Side-chain substitutions in a nanobody against a bacterial nucleotidyl transferase domain

The surface this nanobody comes to cover consists of two helical stretches and an adjoining loop, mixing hydrophobic and charged side chains. The target is a bacterial polymerase nucleotidyl transferase domain-containing protein. Nothing here is measured: every structure and outcome is computed.

Target sequence: MDRTLALDILRKSQPALRQRGVRRAALFGSVARGNHRPDSDIDIMIEIDPDAHVTVFDYADLKDYIAGLFDRPVDVVNRAQLKPQVAPTAVADAIYAF

Starting nanobody: QVQLVESGGGSVQAGGSLRLSCAASGQTRNIHRMGWFRQAPGKEREGVAALIPDIGVAYYADSVKGRFTVSLDNAKNTVYLQMNSLKPEDTALYYCAADLGYRYRYLDPEGYRYWGQGTQVTVSA

Co-folded model of the target and the binder:
């Protein structure tokens, strides 16, 4: 799956993701850099609206929903919970769909 | 409970076109994905195309990309499969399927709970 298609899927899902408390969503990792294999996992970074009151169960359902938008394994990370040693690389790679 | 009824199958010569329909009824508001599958005699059922109704994104088997298009009419709860440039290899019993779950293998028949009865498509050389 190429970067353009992955971003299009995220952009088309903006209303559904905002309803689930997502303020912003980005593609990152090898697909965002354009150096991925055809079967590479898709790395997605989300920013949750601080006012959305997303519970642990809501977050689990949100991750399942996002993973279900794509035809391959997806790794969903919450930007606010990235560890300091990982965050600079992930943010530098990020291409925001919204 | 979700019920699926396919229609539009028939016989056509190679190079021809057919449009299959799949009408969904029952508790359709929770459908996350719908798909078209086919089974030729002596072969396993295989995924052809799938659609996520919520966002209108479609996935296709490599063997049908560029020839087949899946679409949705939300008002009628009906999914269509437009099949163009048909080949004898497309001859099969075509099934509509639906599921309520979020699974990334959209063309895997094991991921679908609800199935139609099937409609025959025959493509002659």
């Amino acid at each position: 799956m190429d970067r353009t298609l992955a971003l299009d899927i995220l952009r088309k899902s903006q209303p559904a993701l905002r309803q689930r408390g997502v303020r912003r969503a980005a593609l990152f990792g090898s697909v965002a850099r354009g150096n991925h294999r055809p079967d590479s996992d898709i790395d997605i970074m989300i920013e949750i609206d601080p006012d959305a009151h997303v519970t642990v169960f809501d977050y689990a359902d949100l991750k399942d929903y996002i993973a279900g938008l794509f035809d391959r394994p997806v790794d969903v990370v919450n930007r606010a919970q990235l560890k300091p040693q990982v965050a600079p690389t992930a943010v530098a790679d990020a291409i925001y769909a919204f | 409970q979700v019920q699926l009824v396919e229609s539009g199958g028939g016989s056509v010569q190679a190079g021809g076109s057919l449009r299959l329909s799949c009408a969904a009824s029952g508790q359709t508001r929770n459908i996350h994905r719908m798909g078209w599958f086919r089974q030729a005699p002596g072969k396993e059922r295989e995924g052809v195309a799938a659609l996520i109704p919520d966002i209108g994104v479609a996935y296709y088997a490599d063997s049908v990309k560029g020839r087949f298009t899946v679409s949705l009419d939300n008002a009628k709860n009906t999914v269509y499969l437009q099949m163009n440039s048909l080949k004898p290899e497309d001859t099969a019993l075509y099934y509509c399927a639906a599921d309520l779950g979020y699974r990334y293998r959209y063309l895997d028949p094991e991921g679908y709970r609800y199935w139609g009865q099937g409609t025959q498509v025959t493509v002659s050389a």

Numbering runs sequentially along each chain, without an antibody scheme. All substitutions are in the nanobody. Each variant is built on and compared with the running best, initially the starting design, which has no reliable modelled pose.

1. Does Y59N+Y102K+Y104F sacrifice binding strength? Prediction: yes, strength is sacrificed. These substitutions replace tyrosines in CDR2 and CDR3, but neither design docks convincingly, so contacts cannot explain the decline.

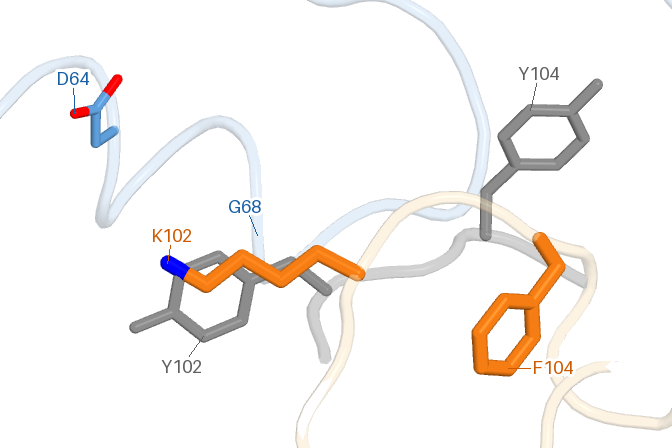
Y102K and Y104F near target D64 and G68, with the old binder overlaid on the new pose; old side chains are gray, new ones orange and target residues blue. In every panel, a dashed line is a polar contact in that particular model; the description keeps to bonds found in a majority of the models.

2. Is the H32F+M34F variant predicted to bind more strongly? Prediction: yes, far more strongly. A definite pose emerges, with F32 in CDR1 against target Y65, G68 and L69, while F34 makes no lasting contact. A nonpolar ring plausibly suits the exposed helix surface at a glycine, though the substitutions are not separated. This becomes the running best.

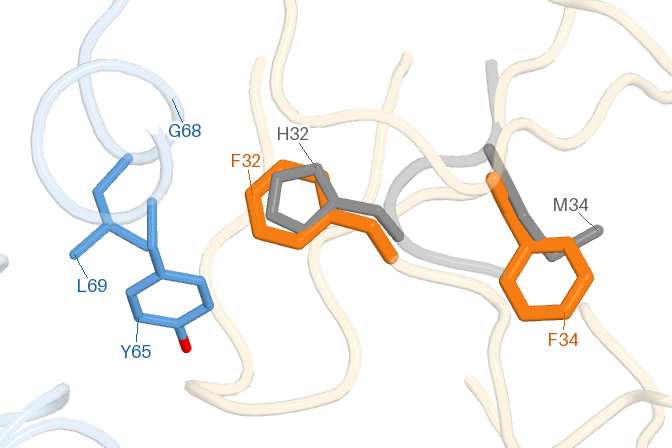
H32F and M34F with target Y65, G68 and L69.

3. Does the Y59R variant retain less affinity than the running best? Prediction: no, about the same. Y59 hydrogen-bonds to the target's L69 backbone and rests on D71; arginine only grazes target M1 and D71. New contacts from nanobody I55 and Y106 may compensate. Y59 stays.

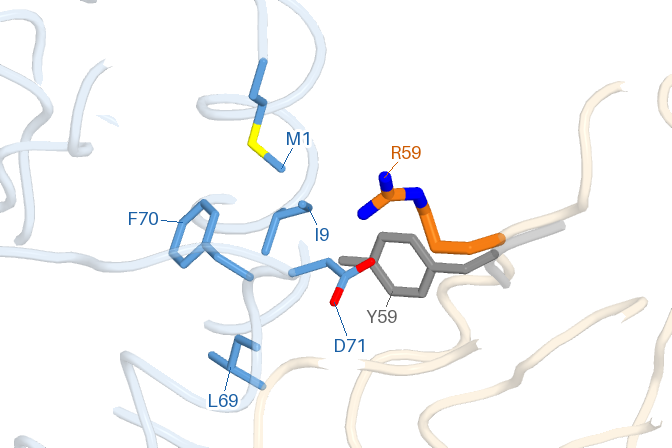
Y59R with target M1, L69 and D71.

4. Does I55F+Y59F cost binding strength? Prediction: yes, a great deal. I55 in CDR2 lies against target K12 and S13, and the variant has no dependable pose. A ring may crowd that helix, while F59 lacks the hydroxyl for tyrosine's hydrogen bond.

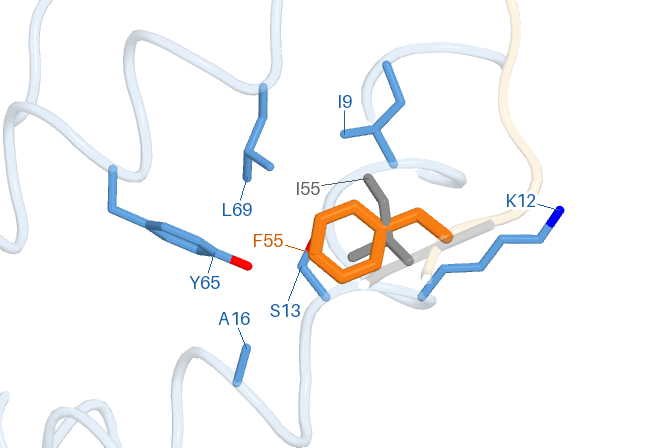
I55F with target K12, S13 and L69.

5. Is I52V+Y59N predicted to strengthen binding? Prediction: no, it appears much weaker. Both CDR2 side chains contact target L69 beforehand, and docking becomes uncertain afterward. The shorter replacements may fail to reach it.

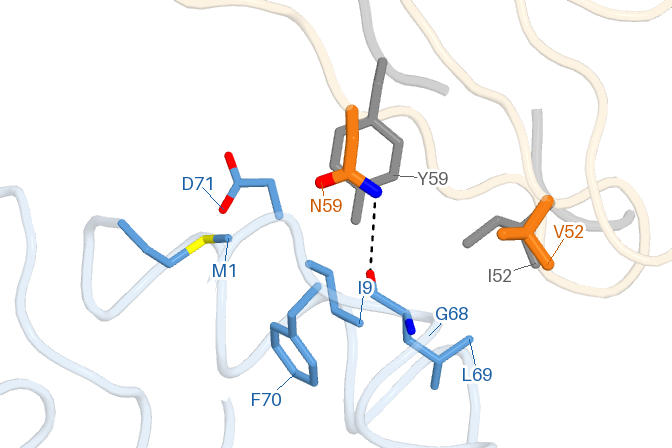
Y59N and I52V with target L69 and D71.

6. Does I52F+D54F+Y102S retain less affinity than the running best? Prediction: yes, far less, with no settled pose. I52 meets target L69, D54 brushes target Y65, and Y102 hydrogen-bonds to target R20 while covering D61, D64 and Y65. Either added CDR2 bulk or the lost CDR3 ring could be responsible.

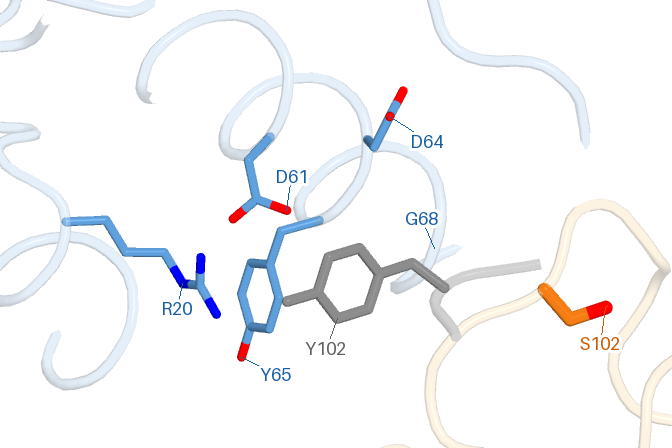
Y102S overlaid on the earlier pose, with target R20, D61, D64 and Y65.

7. Does F32P+I55F+Y59F sacrifice binding strength? Prediction: yes, heavily, and the pose is again unreliable. Proline removes the ring lying on target Y65, G68 and L69, but the other substitutions already fare badly in variant 4, so its own effect is unknown.

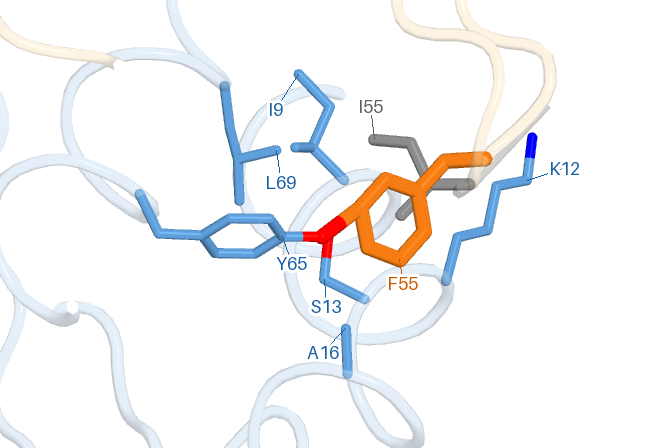
I55F with target K12, S13 and Y65.

8. Is the Y104F variant predicted to bind more strongly? Prediction: no, it appears comparable. Neither ring holds a consistent contact from this CDR3 position, suggesting the hydroxyl matters little at this stage. Y104 stays.

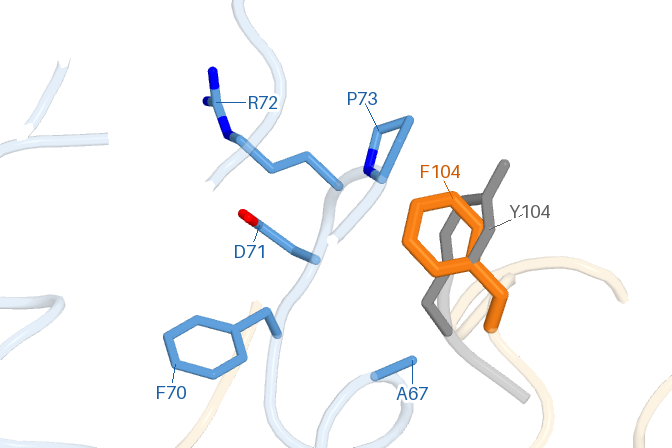
Y104F with target D71, R72 and P73.

9. Does V57F+Y59F retain less affinity than the running best? Prediction: yes, less. V57 touches target I9, and F57 extends to L5 and K12 as well. F59, however, shifts onto target I9, giving up the L69 backbone hydrogen bond and the D71 contact. Wider packing apparently does not offset that rearrangement.

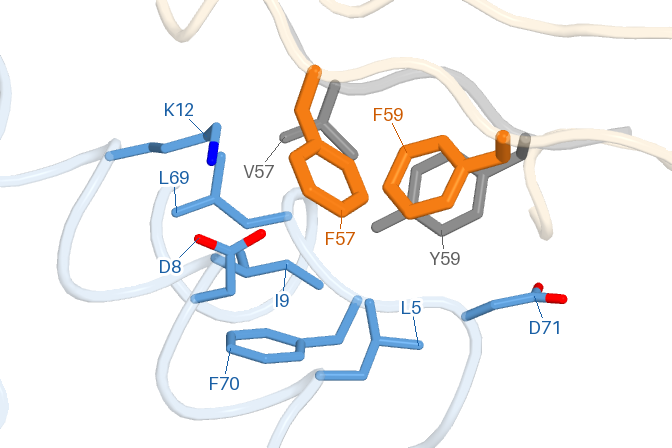
Y59F and V57F with target L5, I9, K12 and L69.

10. Does Y59N+Y106E cost binding strength? Prediction: yes, severely, leaving no trustworthy pose. Both tyrosines hydrogen-bond to the target backbone, Y59 at L69 and Y106 in CDR3 at G68 and L69. Glutamate cannot donate such bonds and may also repel target D71.

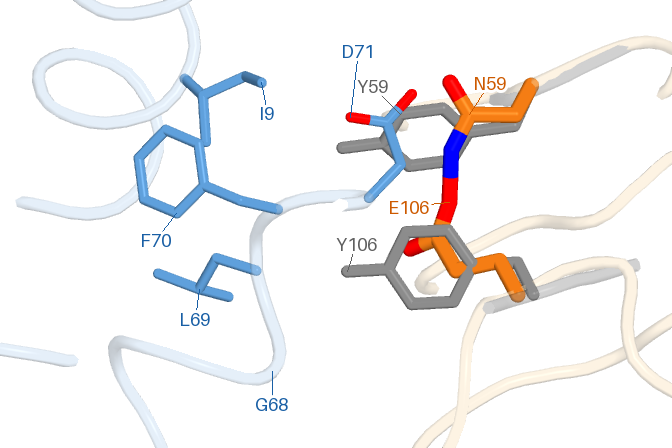
Y106E and Y59N overlaid on the earlier pose, with target G68, L69 and D71.

11. Is I52L+Y102N predicted to strengthen binding? Prediction: no, it appears much weaker and does not dock reliably. Leucine reshapes the side chain meeting target L69, and asparagine removes the ring covering target D61, D64 and Y65. Either could matter.

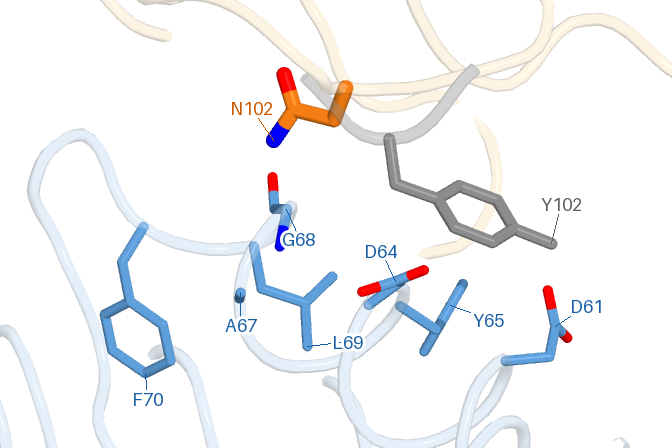
Y102N overlaid on the earlier pose, with target D61, D64 and Y65.

12. Does the I55V variant retain less affinity than the running best? Prediction: no, it holds more. Valine keeps isoleucine's contacts with target K12 and S13 and adds I9 and L69. The smaller branched side chain probably nestles better between the helices. V55 is carried forward.

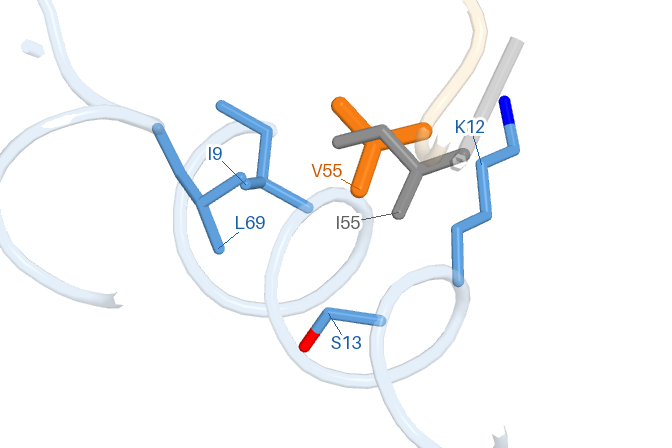
I55V with target I9, K12, S13 and L69.

13. Does D54E+Y106H sacrifice binding strength? Prediction: no, strength improves. E54 preserves aspartate's hydrogen bond to target Y65 and, being longer, also reaches A16 and forms a salt bridge with R20. Y106 in the current pose only rests on target D71; H106 adds hydrogen bonds to the G68 and F70 backbone. These gains seem to outweigh contacts lost from V55 to target K12 and from Y102 to target D61. Both substitutions are kept, their shares unresolved.

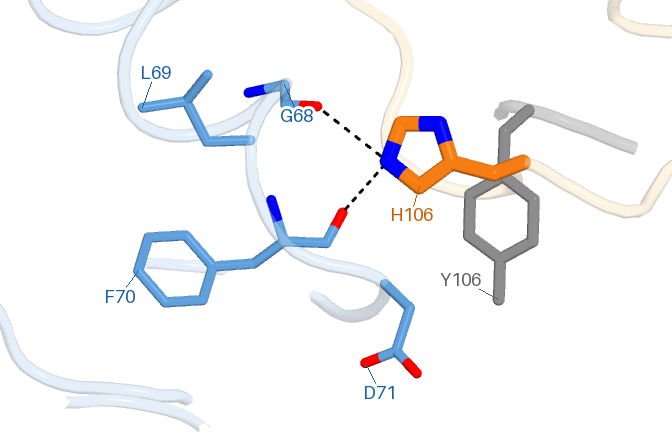
Y106H with target G68, F70 and D71.

14. Is F32A+V57W+Y104F predicted to bind more strongly? Prediction: no, far more weakly, without a credible pose. Alanine removes F32's ring from the target helix, tryptophan may crowd target I9 and K12, and Y104, now against target D71, R72 and P73, loses its hydroxyl. The effects cannot be separated.

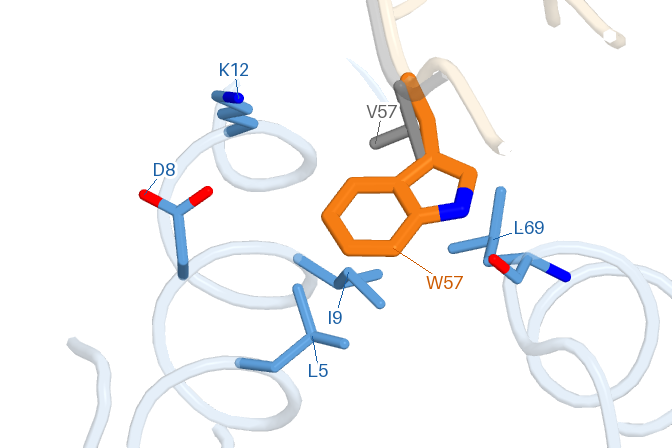
V57W overlaid on the earlier pose, with target I9 and K12.

15. Does E54G+Y102S retain less affinity than the running best? Prediction: yes, far less. Glycine forfeits E54's contacts, including the salt bridge to target R20, and S102 touches target G68 instead of D64 and Y65. Nanobody R105 also approaches target R72, a probable repulsion.

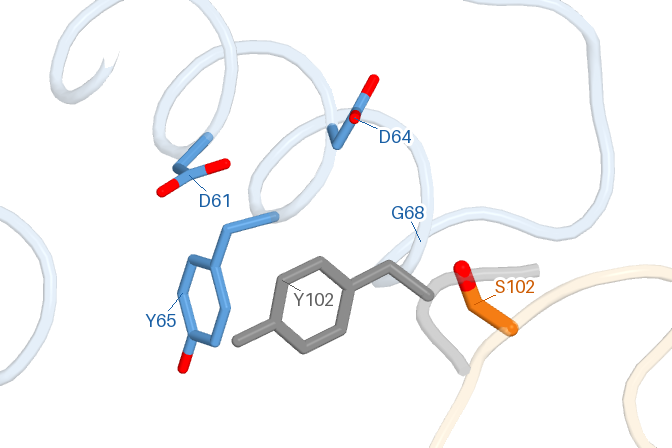
Y102S with target D64, Y65 and G68.

16. Does Y59Q+Y104K cost binding strength? Prediction: yes, a large amount. Q59 hydrogen-bonds to target D71 but gives up tyrosine's hold on L69 and F70. K104 merely skims the target's D71 to P73 loop, where Y104 lies snugly. Flexible polar chains seem poor substitutes for this pair of rings.

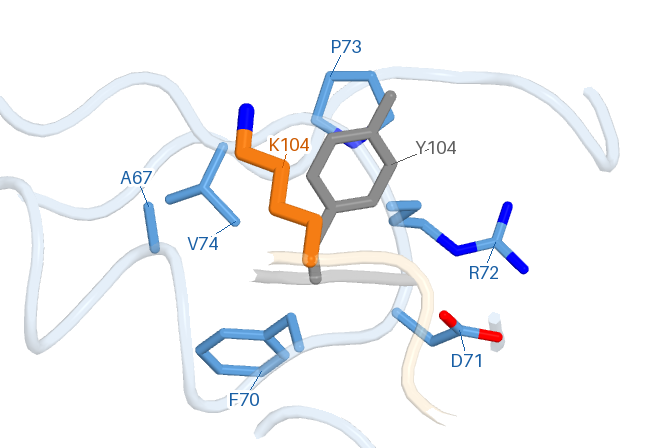
Y104K with target D71, R72 and P73.

17. Is the F32T variant predicted to bind more strongly? Prediction: no, more weakly. Threonine sustains none of phenylalanine's contacts with target Y65, G68 and L69. As a lone substitution, it supports the inference that the ring itself contributes.

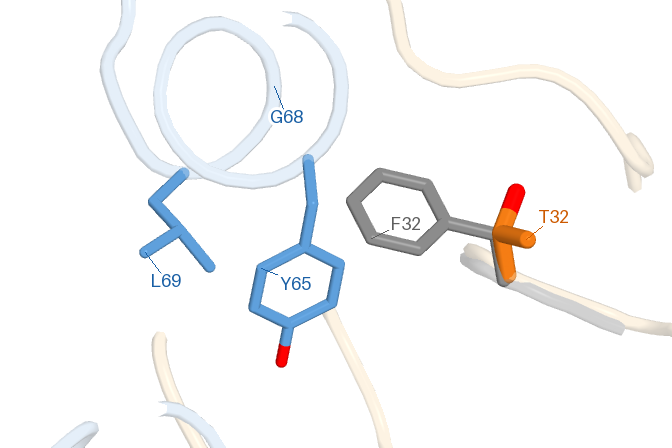
F32T with target Y65, G68 and L69.

18. Does V57I+R103S+G111A retain less affinity than the running best? Prediction: no, it holds more. I57 meets target I9 and K12 just as valine does. In CDR3, position 103 still only brushes target G68 and position 111 stays out of steady contact, while F32 loses touch with target L69. The contacts do not explain the gain. All three substitutions are kept.

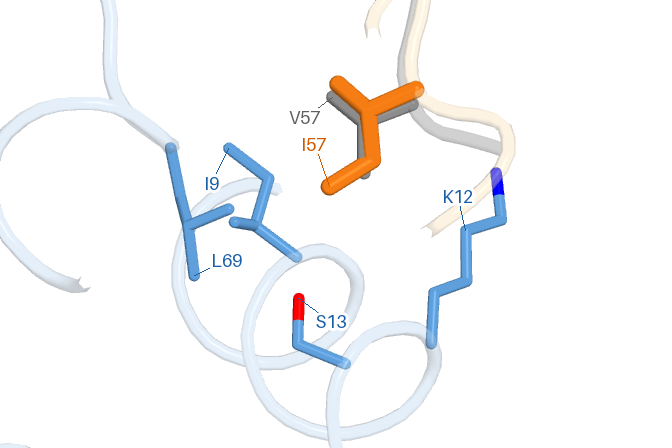
V57I with target I9 and K12.

Variant 18 is the best overall, with a confidently modelled interface and far stronger predicted binding than the start. It carries H32F+M34F+D54E+I55V+V57I+R103S+Y106H+G111A.

Final nanobody: QVQLVESGGGSVQAGGSLRLSCAASGQTRNIFRFGWFRQAPGKEREGVAALIPEVGIAYYADSVKGRFTVSLDNAKNTVYLQMNSLKPEDTALYYCAADLGYSYRHLDPEAYRYWGQGTQVTVSA

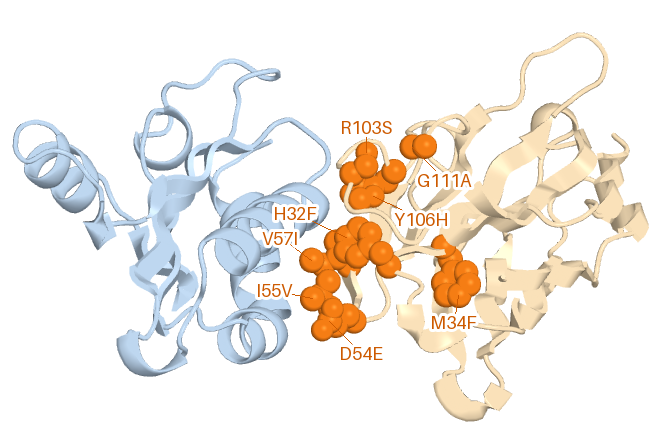
The final complex, with the target pale blue, the nanobody pale orange and side chains differing from the start as orange spheres.

Along the target's helices, the predictions favor an aromatic F32 over Y65 and G68, and branched aliphatic side chains in CDR2: I52 on L69, a small V55 between S13 and L69, and I57 on I9 and K12. They also favor an acidic E54 long enough to reach target R20, and Y102 across target D64 and Y65. At the target's loop, they favor rings: Y59 and H106 hydrogen-bonding to exposed backbone, and Y104 lying along target D71 to P73. Arginine is tolerated at 59 in an earlier design, as is phenylalanine at 104.

The predictions argue most directly against replacing the ring at nanobody position 32 with a small side chain. Bulky aromatics at 52, 55 or 57, short side chains at 102, lysine at 104 and glutamate at 106 also look best avoided, though each appears only alongside other substitutions.